# Fitting a helical minibinder to a CENP-V/GFA domain

The site on this CENP-V/GFA domain-containing protein from Sordariomycetes posed a problem of mixed chemistry. Valine, methionine and phenylalanine side chains lay across its strands and loops, close beside lysines and carboxylates. Nonpolar groups generally benefit from being covered, whereas charged groups pay a price for losing water unless they find a partner, and a binder here had to accommodate both.

Every structure and binding effect described here was predicted by computation, not measured.

Target sequence: MASVKGSCNCGSITVSLATPPSKTVACHCRNCRRAGGPYSINYVVDESEVKVDDAQNTLNEYEDYKTASGNLARRNFCKACGSPIYTIDITMPGKLLIKASLFDDIVEDRMDVFLDRKIQWSG

Starting binder sequence: NRRLRRFLRELERLIKYDQLPASEYLKMAKRFSRLAKETKSPKKRKYYEELTRAFKNLDRYAREGPDKNYDAIENNRVLVFEAIPPLLQQ

In silico complex, binder last:
């Protein structure tokens, strides 16, 4: 099975997905906008399907307790270039929320969540 | 199974656009529970079990209070949405 790879802006972190994803999830909550722009776009995948290569040790984690739900979100990012990499959400055990923006080709079949918080002019 | 695949594609669409009535959640949980018991594929059984749990959660959260459980409902909709595509692979 051919894997797909993405990288942060500086290239120090690469992410490989063993199975090409077929769906994306756009999260419009405030914290996801602050992490991703108008919204954060993610591949929600089993952690066993993901390989993160962090040979230069630039991966760092922010524990976000101030999410809309109050549930912990562990946001992982590159401390060298600031690129968000993935989030671990305590309510989705065994899953990684991989930032689809790390990949050159982003799956277009998309579900939106937290639409009540969507920036109205965003697509 | 052509009928099952059509059902899964329709369910995926309804979940994607938040168009599945909450009154259907328990019915879906029961249906996927039966599919989990009947399949001989461990891979499919895993996804049927995830769907069963997600729909049981959706049913409970909606009955207990959809406004106060909004975040949990949205997260379980995501789990349903992501569990269907692997079941559609041949």
């Amino acid at each position: 099975m051919a894997s797909v790879k993405g990288s942060c802006n500086c290239g120090s972190i690469t992410v490989s997905l063993a199975t090409p994803p077929s769906k994306t999830v756009a999260c419009h909550c405030r914290n996801c906008r602050r992490a991703g722009g108008p919204y954060s776009i993610n591949y929600v995948v089993d952690e066993s399907e993901v390989k993160v290569d962090d040979a230069q040790n630039t991966l760092n984690e922010y524990e976000d307790y101030k999410t809309a739900s109050g549930n912990l979100a562990r946001r992982n990012f590159c401390k060298a270039c600031g690129s968000p990499i993935y989030t671990i959400d305590i309510t989705m055990p065994g899953k990684l929320l991989i930032k689809a923006s790390l990949f050159d080709d982003i799956v277009e079949d998309r579900m939106d969540v937290f639409l009540d918080r969507k920036i109205q002019w965003s697509g | 199974n052509r009928r099952l695949r059509r059902f899964l594609r329709e369910l995926e669409r309804l979940i994607k656009y938040d168009q599945l009535p909450a009154s259907e959640y328990l019915k879906m949980a029961k249906r996927f529970s039966r599919l989990a018991k009947e399949t001989k594929s461990p891979k499919k059984r895993k996804y049927y079990e995830e769907l069963t749990r997600a729909f049981k959660n959706l049913d409970r959260y909606a009955r207990e209070g959809p406004d106060k459980n909004y975040d949990a409902i949205e997260n379980n909709r995501v789990l349903v949405f992501e569990a269907i595509p692997p079941l559609l692979q041949q």

The 90-residue binder met the target mainly through helix 4, whose Val78, Leu79 and Phe81 lay over a patch that included target Val25, Met92 and Met111. Helices 1 and 3 added salt bridges. In each round, a script edited the current lead, meaning the best design so far, and the variant was ranked against it.

## Round 1: Pro86Lys

Pro86Lys, near the end of helix 4, ranked better and became the current lead. The proline had made no lasting contact, whereas the lysine formed a salt bridge with target Glu49. Binder Tyr47 also gained a hydrogen bond to target Asp46. The new charge pair probably helped, as may the removal of proline, which cannot donate a helical backbone hydrogen bond.

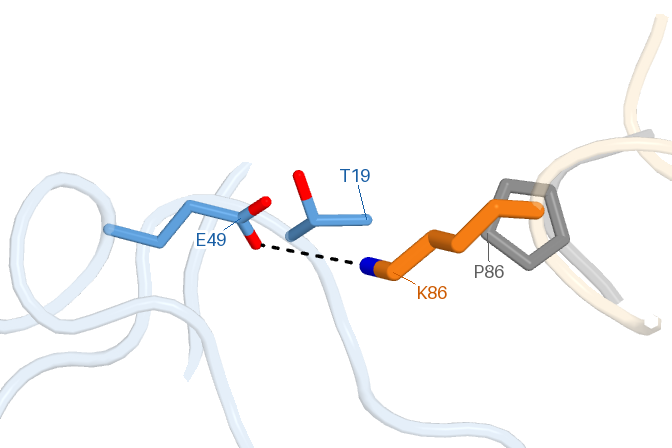
Pro86Lys is shown near target Thr19 and Glu49, with the old side chain gray, the new one orange and target residues blue. Each close-up shows one of several predicted models, with close polar atoms joined by dashes; the text counts only contacts that most of the models share.

## Round 2: Glu82Phe

With Glu82Phe in helix 4, the design ranked better, and the edit was kept. The glutamate had touched target Val44 and paired with Lys95, but sat near the negative charge of target Asp46. Phenylalanine spread across target Lys23, Thr24, Val25, Tyr43 and Val44. Broader packing and relief from repulsion apparently outweighed the lost salt bridge.

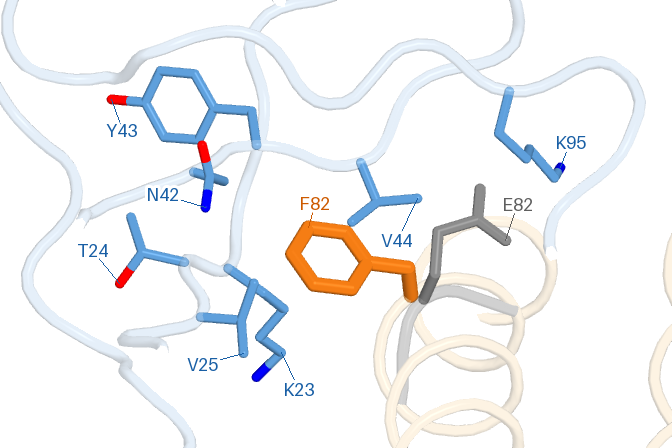
Glu82Phe is shown among target Lys23, Val25, Tyr43, Val44 and Lys95.

## Round 3: Pro85Asp

Pro85Asp, also in helix 4, left the ranking about the same and was not adopted. Proline had rested against target Lys23. Aspartate kept that contact, formed a salt bridge with the lysine and hydrogen-bonded to target Ser22. Such bonds compete with water, which may explain why an attractive pairing brought no clear gain.

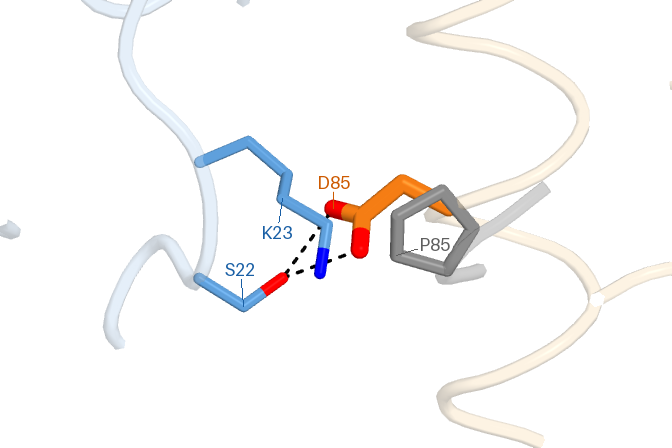
Pro85Asp appears beside target Ser22 and Lys23.

## Round 4: Tyr47Met and Phe81Leu

Together, Tyr47Met in helix 3 and Phe81Leu in helix 4 ranked far worse and were discarded. In the current lead, Tyr47 hydrogen-bonded to target Asp46, and Phe81 lay against target Lys23, Arg110 and Met111. The variant could not be placed reliably on the target, so its contacts were unknown. Losing either aromatic side chain, or both, could have been responsible.

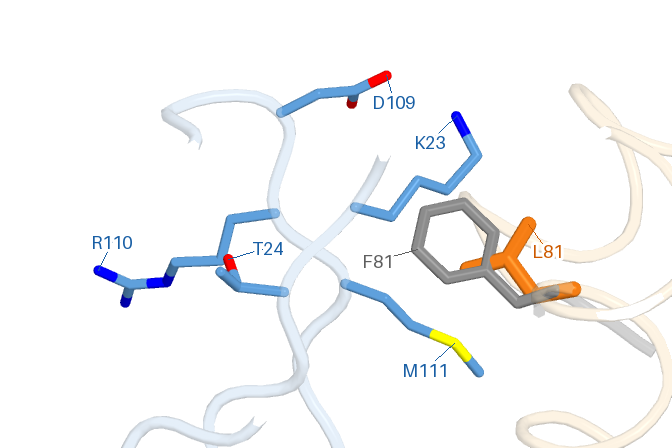
Phe81Leu is drawn with target Lys23, Arg110 and Met111.

## Round 5: Val78Ile

Val78Ile, in the middle of helix 4, ranked about level with the current lead, so valine stayed. Both side chains touched target Val25, Met92 and Met111, and isoleucine also reached Val113. This nonpolar patch seemed to have room for an extra carbon without rewarding it.

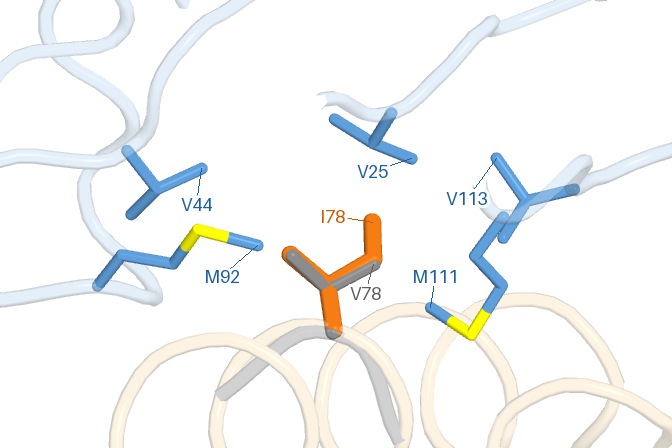
Val78Ile is shown amid target Val25, Met92, Met111 and Val113.

## Round 6: Arg77Tyr

The helix 4 edit Arg77Tyr ranked worse and was dropped. Arginine had leaned on target Met111, which tyrosine only grazed. A rigid ring may have suited this position less than a flexible, charged chain, although so small a contact change offered little explanation.

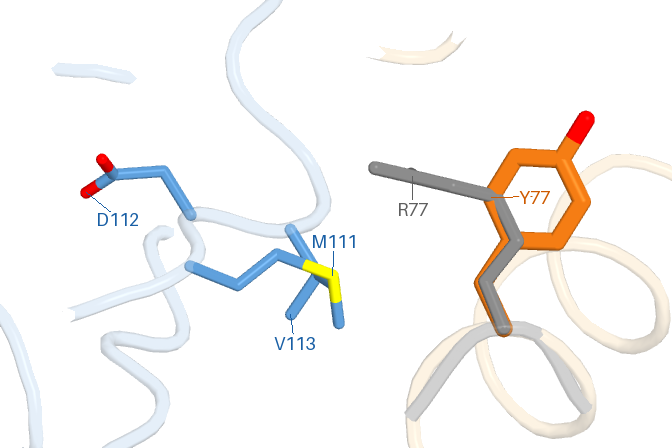
Arg77Tyr appears alongside target Met111, Asp112 and Val113.

## Round 7: Tyr47Asn

The ranking was essentially unchanged by Tyr47Asn, and helix 3 kept its tyrosine. The shorter asparagine lost the hydrogen bond to target Asp46 and found no stable partner. Meanwhile, binder Lys86 switched from target Glu49 to Asp46, replacing binder Lys46 there. Tyr47 thus appeared dispensable, which cast suspicion on Phe81Leu in round 4, though methionine at position 47 was never tested alone.

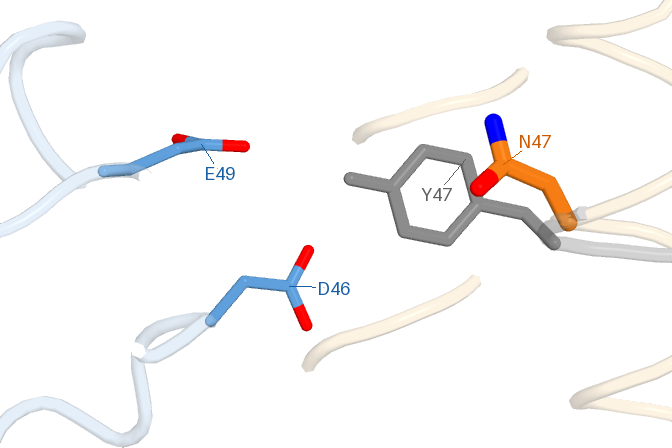
Tyr47Asn is drawn near target Asp46 and Glu49.

## Round 8: Lys16Phe and Lys86Tyr

A variant combining Lys16Phe in helix 1 with Lys86Tyr in helix 4 ranked far worse, and both lysines were retained. They had formed salt bridges with target Asp109 and Glu49, respectively, which neutral rings could not reproduce. Losing those pairs was a plausible cause, but no dependable model of the complex emerged, and the effects of the edits could not be separated.

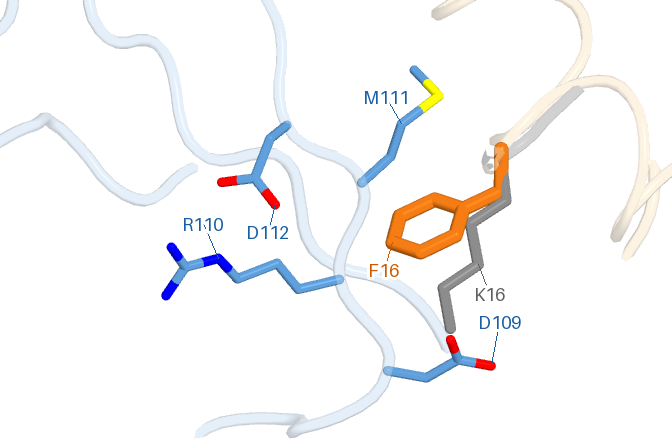
Lys16Phe is shown near target Asp109 and Met111, with the variant laid onto the earlier design's pose.

## Round 9: Phe81Arg

Phe81Arg ranked far worse and was set aside. The helix 4 phenylalanine had covered parts of target Lys23, Arg110 and Met111, while the arginine variant had no trustworthy bound arrangement. The edit presumably sacrificed nonpolar packing and brought a positive charge toward basic target residues. Read alongside round 4, it suggested a preference for the aromatic ring.

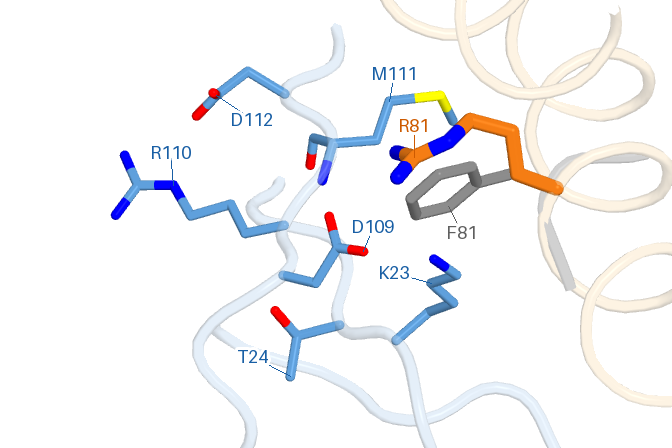
Phe81Arg is overlaid on the earlier design's pose beside target Lys23, Arg110 and Met111.

## Round 10: Asp71Tyr and Glu74Met

Asp71Tyr and Glu74Met, both early in helix 4, together ranked about the same, and neither was carried forward. Tyrosine preserved the packing against target Ala68, Ser69 and Phe114, but hydrogen-bonded to target Arg117 instead of the Ser69 backbone. Methionine stayed against target Val113 and Phe114 while losing glutamate's bond to the Phe114 backbone. The retained packing may have sufficed, or opposing effects may have cancelled.

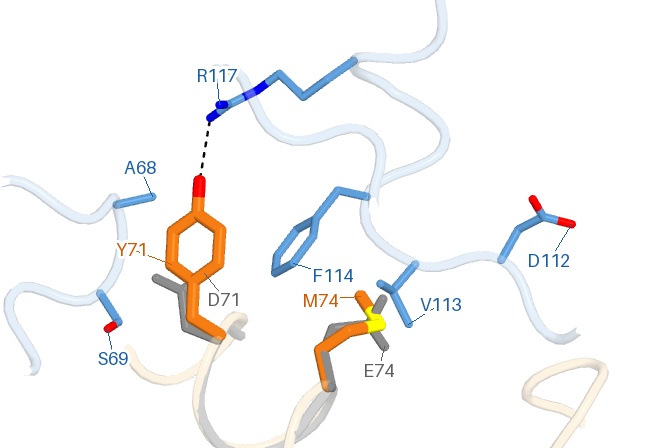
Asp71Tyr and Glu74Met are shown with target Ala68, Ser69, Val113, Phe114 and Arg117.

## Round 11: Ala72Leu

Ala72Leu ranked better and joined the current lead. The small alanine on helix 4 had no persistent contact with the target, but leucine reached target Thr91. No other contact changed, so the likely benefit was extra packing against this loop, whose threonine offered a methyl group as well as a hydroxyl.

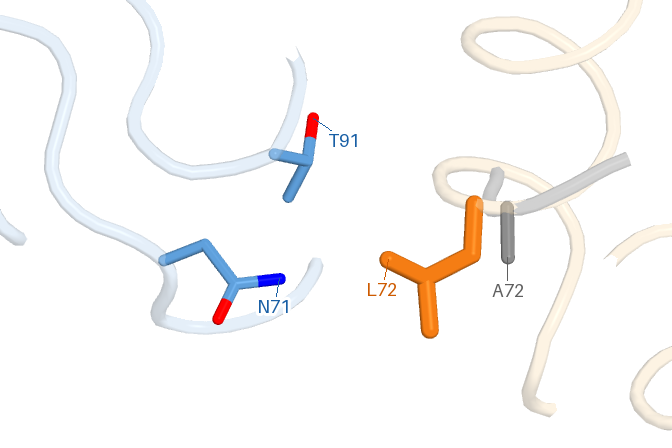
Ala72Leu appears next to target Asn71 and Thr91.

## Round 12: Pro85Asp

Applied to the design containing Leu72, Pro85Asp again made no appreciable difference to the ranking, and proline remained. Aspartate touched target Lys23, as proline had, and added a hydrogen bond to target Ser22, this time without a salt bridge. Binder Val78 and Phe81 lost contact with target Met111 and Arg110, respectively, perhaps offsetting the polar gain.

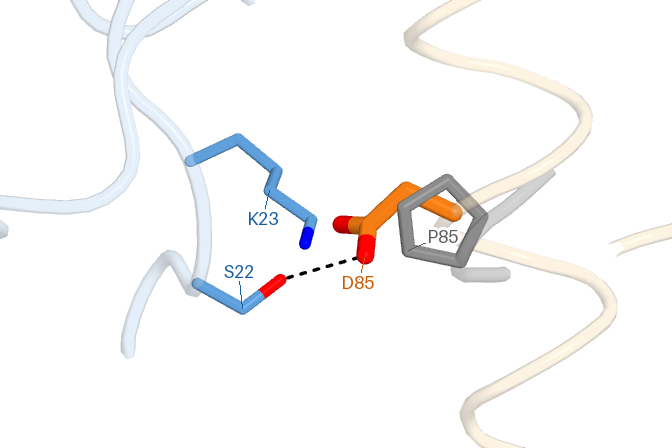
Pro85Asp is drawn with target Ser22 and Lys23.

## Round 13: Arg77Ile

With Arg77Ile, the design ranked far worse, so arginine stayed in helix 4. In the current lead it only brushed target Met111, Asp112 and Val113, whereas isoleucine settled against Met111. The contacts did not account for so large a fall. Since tyrosine had also ranked worse, arginine's charge or its greater tendency to form a helix may have mattered.

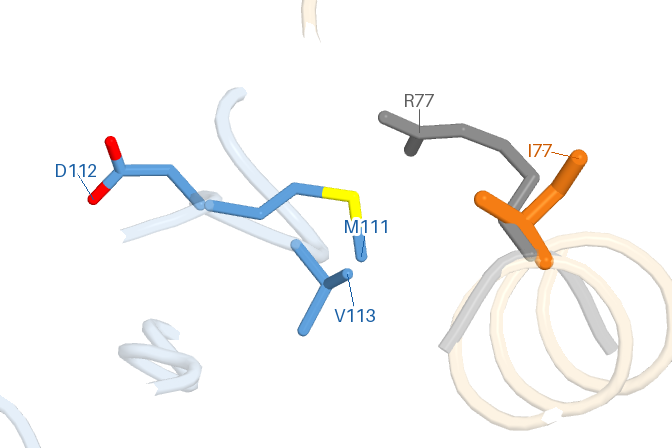
Arg77Ile is shown beside target Met111, Asp112 and Val113.

## Round 14: Asn75Arg

Asn75Arg in helix 4 ranked on a par with the current lead and was not retained. Asparagine had hydrogen-bonded to target Thr91 and touched Met92. Arginine kept the Met92 contact and exchanged the hydrogen bond for a salt bridge with target Asp89 and packing against Phe114. The cost of ordering a longer side chain may have absorbed any benefit.

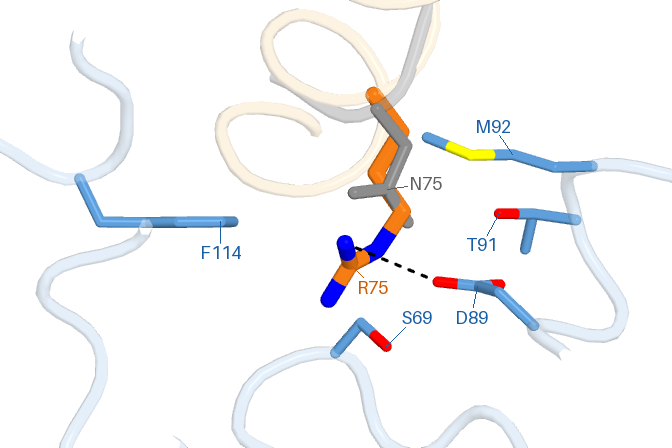
Asn75Arg appears among target Asp89, Thr91, Met92 and Phe114.

## Round 15: Leu79Phe and Phe82Ile

The helix 4 pair Leu79Phe and Phe82Ile ranked worse, leaving the current lead unchanged. Phe79 met target Met92 and Lys95, just as leucine had. Ile82, however, touched only target Val44, giving up the ring's reach across Lys23, Thr24, Val25 and Tyr43. Binder Glu50 also lost its salt bridge with target Lys95. Reduced coverage at position 82 was a reasonable explanation, but neither edit was tested alone.

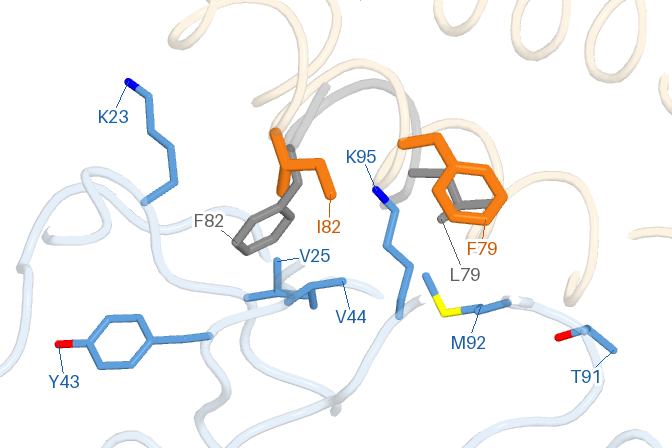
Leu79Phe and Phe82Ile are drawn with target Val25, Tyr43, Val44, Met92 and Lys95.

## Round 16: Tyr70Arg and Pro85Asp

Tyr70Arg and Pro85Asp, at opposite ends of helix 4, ranked better, and both were carried forward. Arginine maintained tyrosine's contact with target Phe114 and replaced its hydrogen bond to Asp116 with a salt bridge, despite lying near the positive target Arg117. Asp85 again touched target Lys23 and bonded to Ser22. Binder Asp71 and Asn75 gained hydrogen bonds to target Ser69 and Asp89, respectively.

Because Pro85Asp alone had been neutral on this same design, the gain probably depended on Arg70, either by itself or in combination with Asp85.

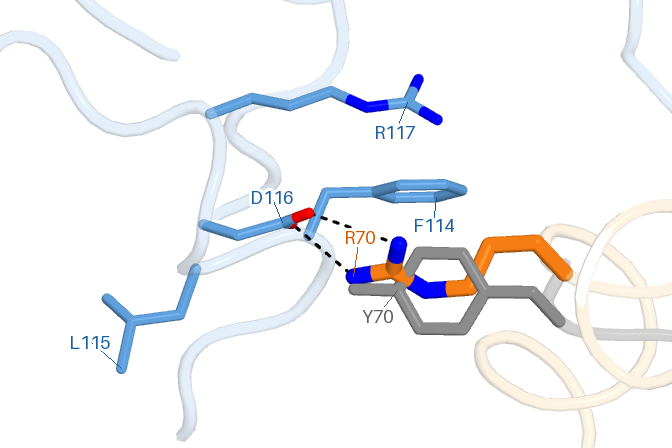
Tyr70Arg is shown near target Phe114, Asp116 and Arg117.

## Round 17: Asn75Gln

Asn75Gln ranked worse and was rejected. Glutamine kept the hydrogen bonds to target Asp89 and Thr91, but rested against Thr91 instead of Met92. Elsewhere on helix 4, Leu72 lost contact with target Ser69, and Val78 with target Met111. Fitting a longer amide between the same partners may have disturbed nearby packing, whereas arginine in round 14 had been tolerated with a different set of bonds.

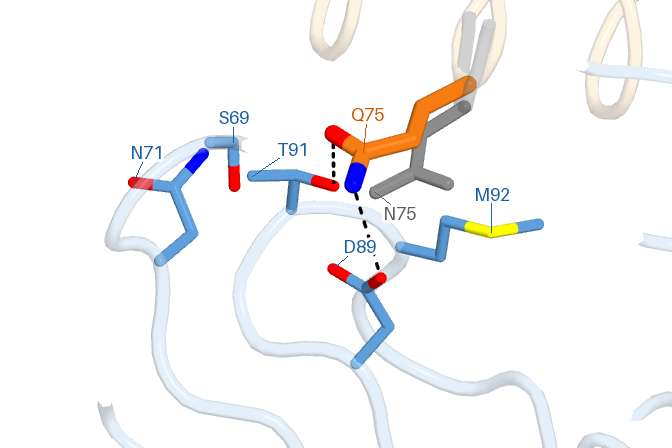
Asn75Gln appears with target Asp89, Thr91 and Met92.

## Round 18: Glu12Trp

The helix 1 edit Glu12Trp ranked worse, and glutamate was kept. Its salt bridge with target Lys23 gave way to simple packing by the tryptophan. Binder Asp85 took up a salt bridge with that lysine, but this apparently did not compensate, suggesting that a complementary charge served position 12 better than bulk.

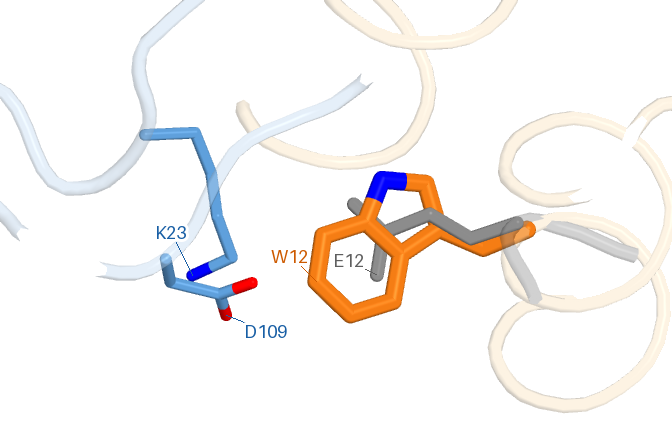
Glu12Trp is drawn beside target Lys23 and Asp109.

## The resulting design

The best design overall came from round 16 and ranked far better than the start. It carried Tyr70Arg, Ala72Leu, Glu82Phe, Pro85Asp and Pro86Lys, all in helix 4.

Final binder sequence: NRRLRRFLRELERLIKYDQLPASEYLKMAKRFSRLAKETKSPKKRKYYEELTRAFKNLDRYAREGPDKNRDLIENNRVLVFFAIDKLLQQ

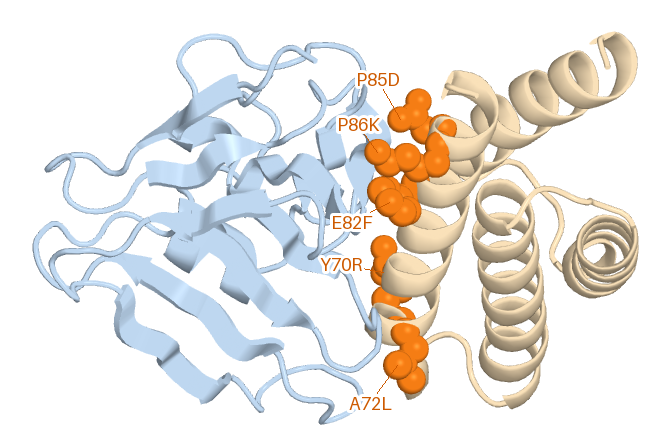
The final complex is shown with the target pale blue, the binder pale orange and the side chains that differ from the start as orange spheres.

## What this target wants from a binder

The predictions favored a nonpolar center on helix 4. Val78 and Leu79 covered the region around target Met92, Phe81 lay against target Lys23 and Met111, and Phe82 stayed on target Val44 as its other contacts shifted. Phenylalanine was the preferred residue tried at binder positions 81 and 82, valine or isoleucine served at 78, and leucine at 72 extended the packing to target Thr91.

Around that center, the predictions favored complementary charges: binder Glu12 opposite target Lys23, and binder Lys16, Arg70 and Lys86 opposite target Asp109, Asp116 and Glu49, respectively. Binder position 75 accepted asparagine or arginine, and position 77 did best with arginine despite its sparse contacts. Positions 47 and 85 appeared more permissive.

For predicted binding, the choices to avoid were arginine at 81, glutamate at 82, tyrosine or isoleucine at 77, glutamine at 75, proline at 86, and aromatic rings in place of the charges at 12 or at 16 and 86 together.